# Mutating a helical minibinder against a DUF6752 protein

The starting design is an 85-residue minibinder that lays two helices against a largely helical site on a DUF6752 domain-containing protein from Nocardioides.

Target sequence: MASGNAKDFARRVRGLVEDRVRGSKAYESTLRARVQRLEEELEADRQLHRKVAELSDVVAELLIPIQDRDDAKVNEVLSRYRKTI

Starting design: SAELIRAYYRLIGNINMAISMYEKALAEELAKNGKSKKSEKIEDIIDFLKRALPSSQKNLKYLLKQAARQAGEAAAAALLSSHHN

A model of the two together, with the target as the first chain:
């Protein structure tokens, strides 16, 4: 009776501790997922800001009369375009 | 951000203007000299611009969707604050 009760008690206590640790890990995993999603959204925003700035600069160069245009800058972007699109 | 959205509207307008300008320049070069290294360069520029247009429109669509989501969140917050006051 005492030995069986002690083993039963110890098993129940161990189960409660394991459940608490499991709940804490699930909560931490949820927070990490939320942080990761926010970081991805911020990075996407930064990429779009860089893309609009770069593309705007090239398109503005393309609108300049040919005698004043920086053709090296245009050629660089056209070369990169072939690799990325 | 509203500034980024305005930058994409301006970019798309400039891309459309550049396409029109270079298509006219291509027609003039072909009429004057036929197919040439210059006409091939103009064709490359037009191809770049015509690919950049839908890419920029897709990015603008994403930004407008994000702005609509943020506006919905702000409206919900204001409603909840008004209800509690």

All structures and effects on binding here are computed from a model's assessment of the interface, not measured.

The binder's first helix follows a nonpolar strip formed by target L48, V52, L55, V59 and L63. Its second helix sets F48 among target L55, V58, L62, L78 and Y81, then runs toward the charged target residues R37, E41 and D45. Below, residues belong to the binder unless marked as the target's.

## I45->Q, L49->R and L63->V

In the second helix, I45 and L49 rest against target L62, and L63 against target L48. The mutant is predicted to bind far worse than the start. The model cannot place it reliably, perhaps because burying polar groups beside target L62 strips them of water without compensation.

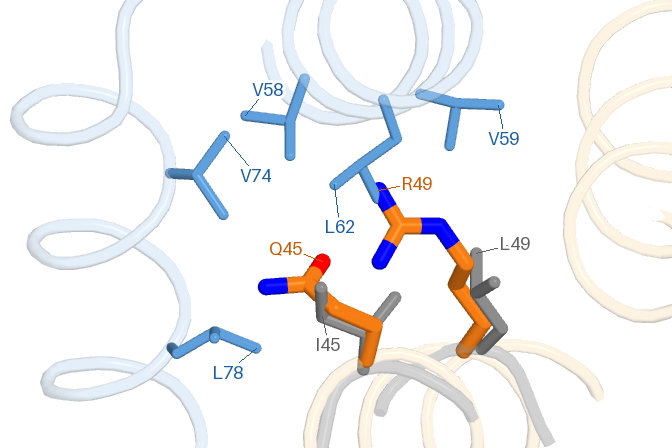
L49->R and I45->Q overlaid on the earlier pose near target L62, with old side chains gray, new ones orange and target residues blue. The close-ups each come from a single predicted structure, whose polar contacts are dashed; the text goes by what most predictions agree on, which may be fewer bonds.

## Y8->V, F48->V and N59->E

Y8 touches target L48 and V52, F48 fills its nonpolar pocket, and N59 meets target L48. Predicted affinity falls sharply. E59 still meets target L48, but V8 keeps only target V52 and V48 only target L78. Valine is probably too small to replace these rings.

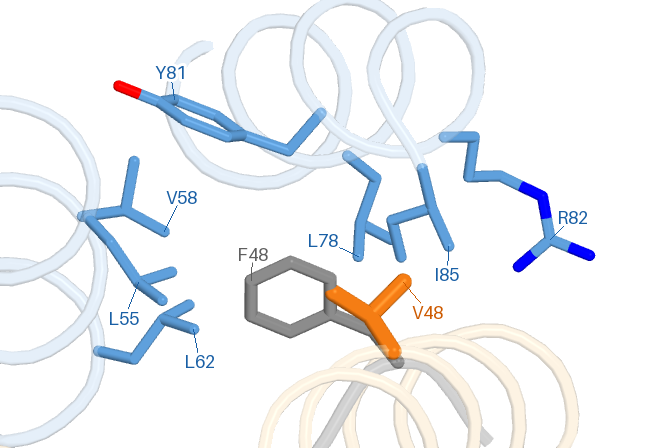
F48->V among target L55, V58, L62, L78 and Y81.

## L4->V, I15->K and D47->E

L4 contacts target D45, L48, H49 and V52, I15 contacts target V59, and D47 has no lasting partner. This mutant is expected to be a much weaker binder. Its placement is uncertain, but a shorter residue 4 or a charge on the nonpolar strip could be responsible.

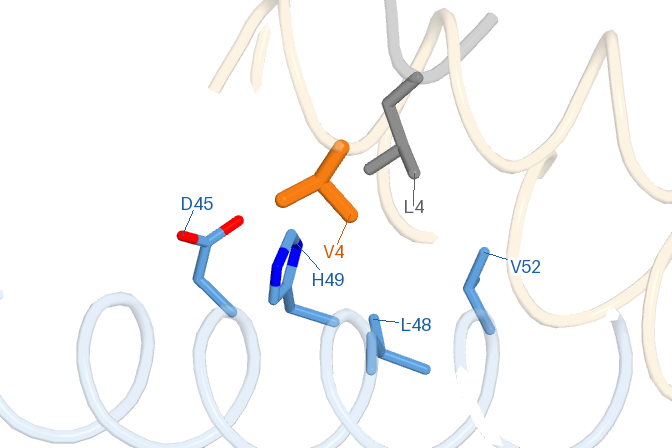
L4->V beside target D45, L48, H49 and V52.

## Y22->M, D47->L and R69->E

Y22 hydrogen-bonds to target R69 and the backbone of target L62. D47 is free, and binder R69 lies near the like-charged target R37. Predicted binding is greatly reduced. E69 forms a salt bridge with target R37, but M22 loses both hydrogen bonds and neighboring first-helix contacts disappear, which may outweigh that gain.

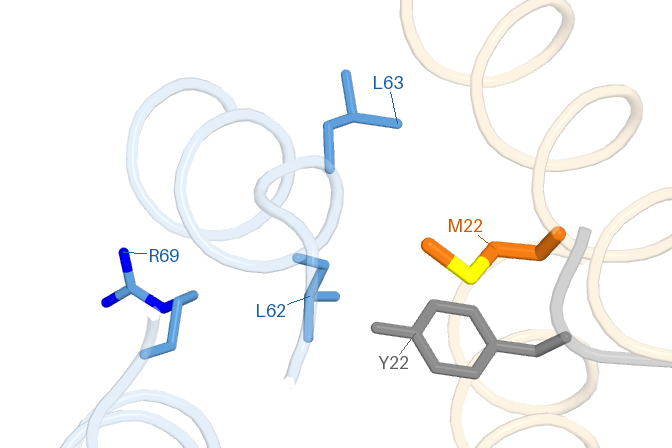
Y22->M near target L62, L63 and R69.

## I45->A, N59->M and L63->I

I45 leans on target L62, while N59 and L63 flank target L48. These mutations are predicted to diminish binding. M59 and I63 retain target L48, but A45 touches target L78 instead, and A52 leaves target L55. Thinner packing around target L62 is a plausible cause.

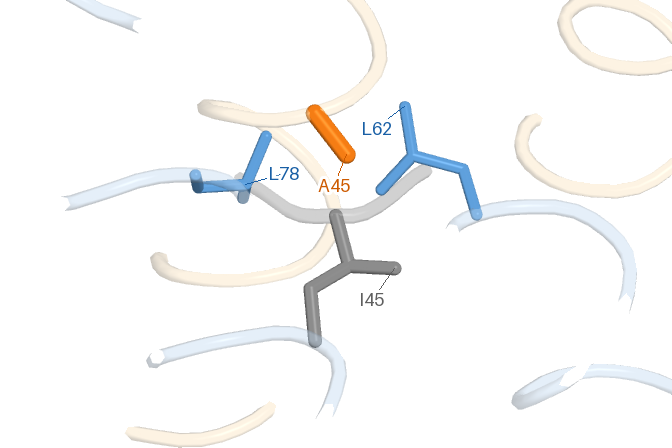
I45->A with target L62 and L78.

## K41->E, R51->K and A78->K

K41 grazes target N75, R51 grazes target I85, and A78 makes no regular contact. Predicted binding is essentially unchanged. E41 approaches the like-charged target D71, while neither new lysine engages, suggesting that these peripheral positions are tolerant.

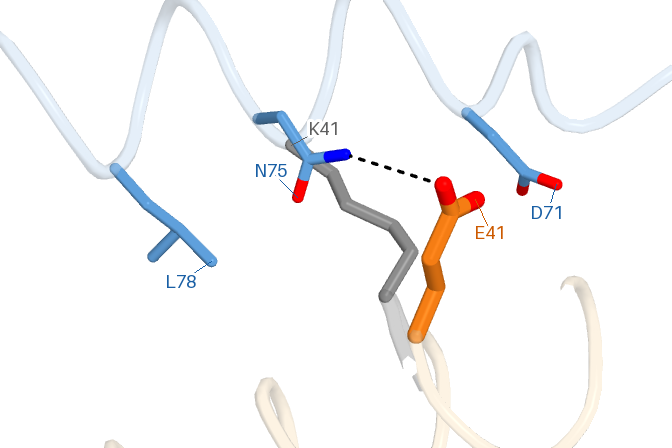
K41->E near target D71, N75 and L78.

## D44->S, L49->R and Y62->F

D44 brushes target R82, L49 contacts target L62, and Y62 contacts target L48. Predicted affinity drops steeply, and no dependable arrangement emerges. Both mutants containing L49->R behave this way, which suggests, without isolating it, that charge is unwelcome there.

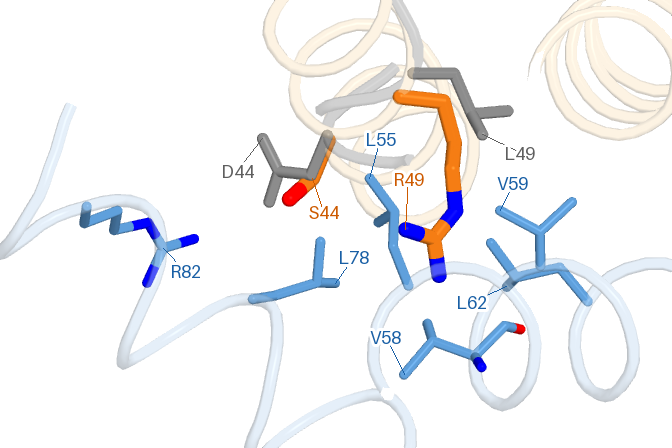
L49->R and D44->S overlaid on the earlier pose near target L62 and R82.

## Y22->I, F48->Y and R51->L

Y22 supplies hydrogen bonds, F48 occupies the pocket, and R51 skims target I85. The mutant is predicted to bind much worse. L51 still skims that residue, but I22 trades the hydrogen bonds for contact with target I66. Y48 bonds to target T84 and loses target L62 and Y81, so its hydroxyl may shift the ring unfavorably.

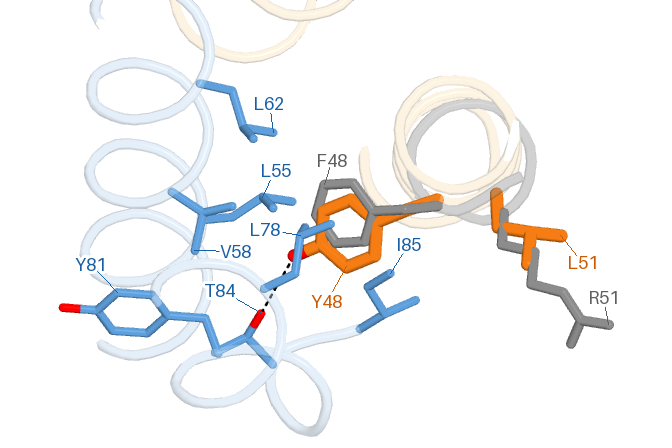
F48->Y and R51->L among target L55, L62, Y81, T84 and I85.

## G13->S, N59->D and Q66->R

N59 touches target L48, while G13 and Q66 lack stable partners. Together the mutations are predicted to boost binding, and this mutant becomes the running best. S13 stays free, D59 forms a salt bridge with target K51, and S55 gains a hydrogen bond to that lysine. R66 pairs with target D45 and bonds to the backbone of target E41. Complementary charges beside the nonpolar strip likely help, though their separate contributions are unknown.

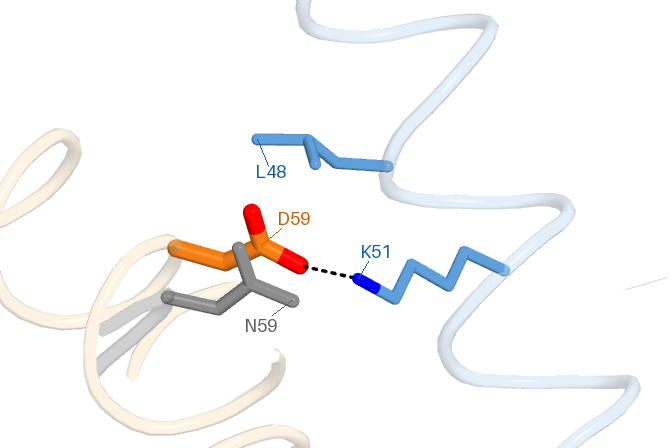
N59->D beside target L48 and K51.

## Y8->V, L11->E and R66->A

Y8 covers target L48 and V52, L11 covers target V52 and L55, and R66 holds target E41 and D45. Predicted binding is reduced relative to the running best. V8 hardly reaches target V52, E11 retains only target L55, and A66 has no partner. Lost packing and lost charge pairing may both matter.

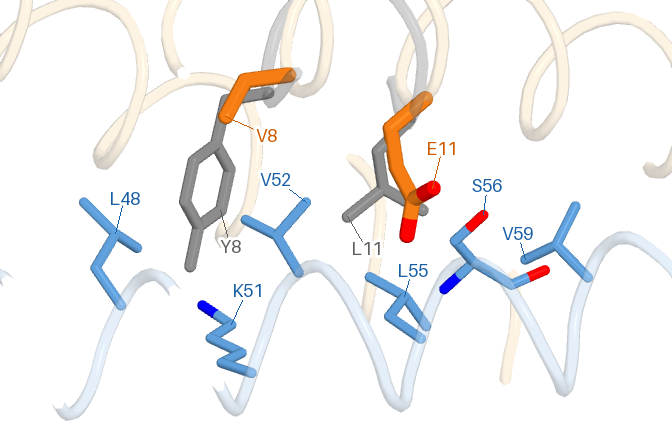
L11->E and Y8->V near target L48, V52 and L55.

## K38->Q and E40->K

Neither K38 nor E40, early in the second helix, consistently touches the target. Predicted affinity stays about level. Q38 only brushes target I66 and K40 remains free, so the interface changes little.

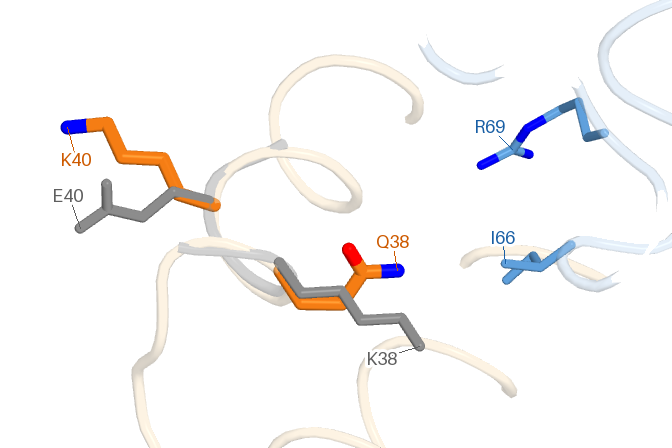
K38->Q and E40->K with target I66 and R69.

## L11->R, S55->H and L63->F

L11 sits on target V52 and L55, S55 bonds to target K51, and L63 meets target L48. A far weaker binder is expected. The model finds no trustworthy placement. Arginine on the nonpolar strip is one suspect, though the two new rings could also crowd the interface.

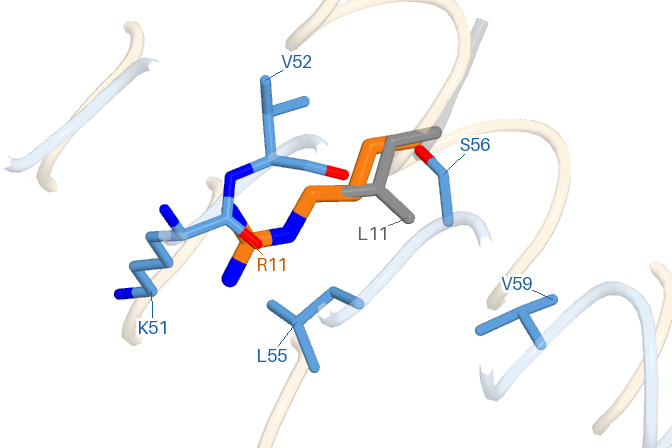
L11->R overlaid on the earlier pose near target V52, L55 and V59.

## A18->Y, L63->F and R69->N

A18 faces target L63, binder L63 touches target L48, and R69 lies against target R37 while pairing with target E41. The set is predicted to diminish binding greatly. F63 keeps its contact, but N69 loses the salt bridge. Y18 reaches target V59 and L63 while N14 and M17 lose the latter, as though the larger ring props the helices apart.

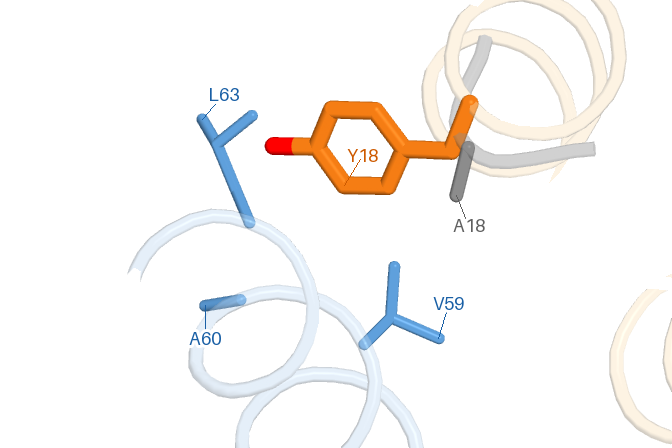
A18->Y beside target V59, A60 and L63.

## A7->R, M21->V and Y22->N

A7 touches target V52, M21 touches target L63, and Y22 lies against target L62 and bonds to its backbone. Predicted affinity rises, making this the running best. R7 retains target V52, and V21 makes only glancing contacts. N22 keeps the backbone bond and adds one to target R69. Its amide may supply the polar link that methionine and isoleucine cannot, although no mutant tests this alone.

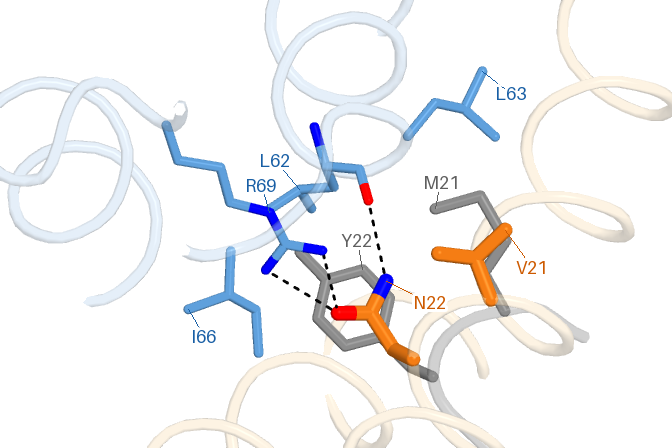
Y22->N and M21->V near target L62, L63, I66 and R69.

## L11->K, A25->R and I45->E

L11 now contacts target V52, L55 and V59, A25 meets target I66, and I45 meets target L62, V74 and L78. Predicted binding is severely reduced, with no reliable docking. All three mutations put charges against nonpolar residues, a likely penalty.

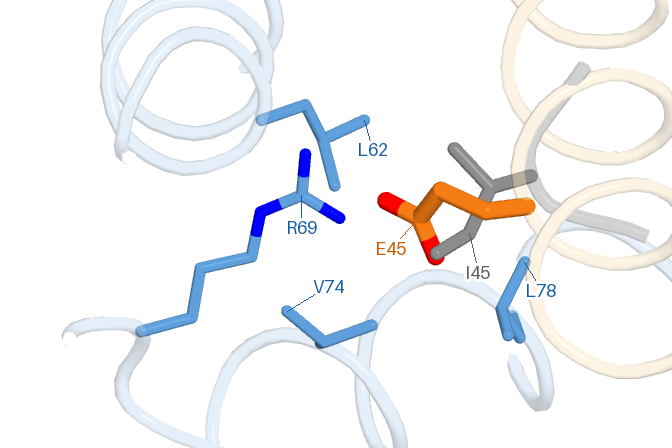
I45->E overlaid on the earlier pose near target L62, V74 and L78.

## K38->Q and A52->Q

K38 rests on target I66, and A52 just reaches target I85. This mutant is predicted to bind better and becomes the running best. Q38 only grazes target I66, whereas Q52 lies against target L55 and Y81 and hydrogen-bonds to the tyrosine. That added reach may explain the gain, since K38->Q also appears in a neutral mutant, but neither mutation is tested alone.

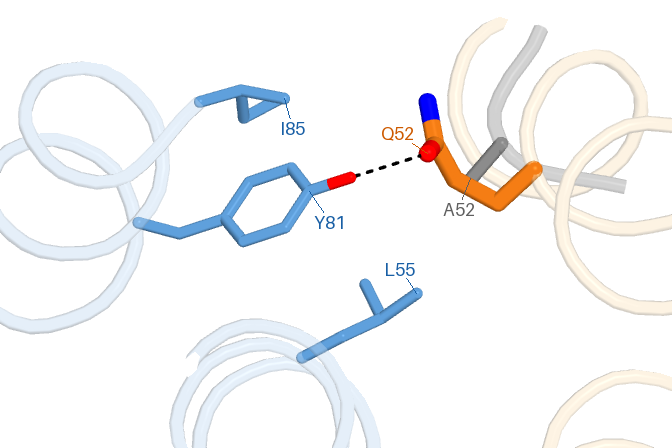
A52->Q with target L55, Y81 and I85.

## R7->K, V21->E and Q70->T

R7 contacts target V52, V21 lightly touches target L62, L63 and R69, and Q70 bonds to target E41. Predicted binding is about the same, so the running best stands. K7 keeps its contact while E21 and T70 disengage, suggesting that the lost contacts contribute little.

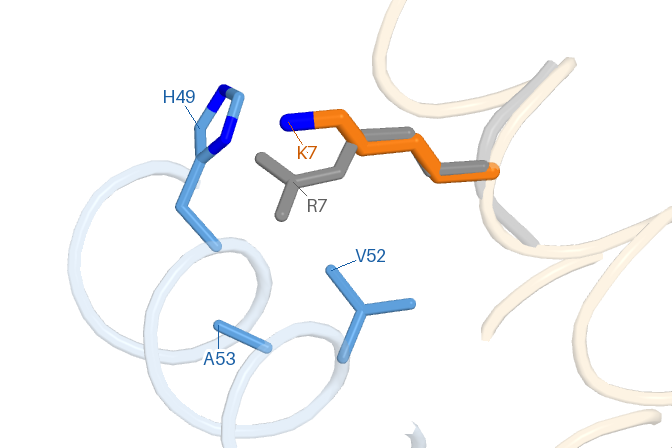
R7->K near target H49, V52 and A53.

## What the target wants from a binder

The overall best design carries A7->R, G13->S, M21->V, Y22->N, K38->Q, A52->Q, N59->D and Q66->R. It is predicted to bind far better than the start, with a confidently modelled interface.

Final design: SAELIRRYYRLISNINMAISVNEKALAEELAKNGKSKQSEKIEDIIDFLKRQLPSSQKDLKYLLKRAARQAGEAAAAALLSSHHN

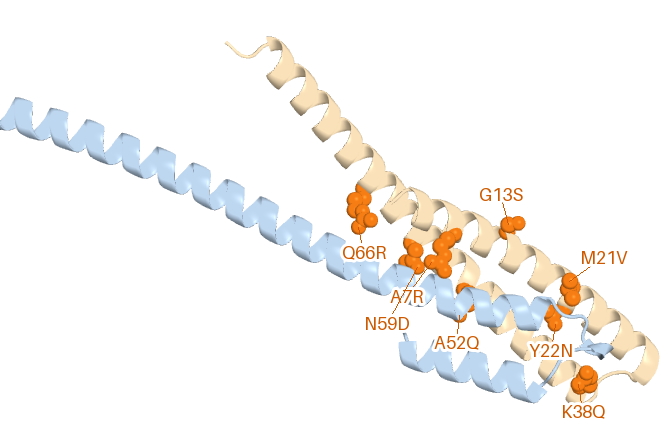
The final complex, with the target pale blue, the binder pale orange and side chains that differ from the start as orange spheres.

The predictions favor a nonpolar core: L4, Y8 and L11 along the target's strip, I45 and L49 against target L62, and phenylalanine in the pocket at position 48. Around it, they favor a small residue at 18, hydrogen-bonding amides at 22 and 52, an acid at 59 facing target K51, and arginines at 66 and 69 facing target D45 and E41.

Because the mutations come in groups, these preferences are inferences. The predictions argue against charges at 11, 15, 45 and 49, against shrinking the rings at 8 and 48, and against a purely nonpolar side chain at 22.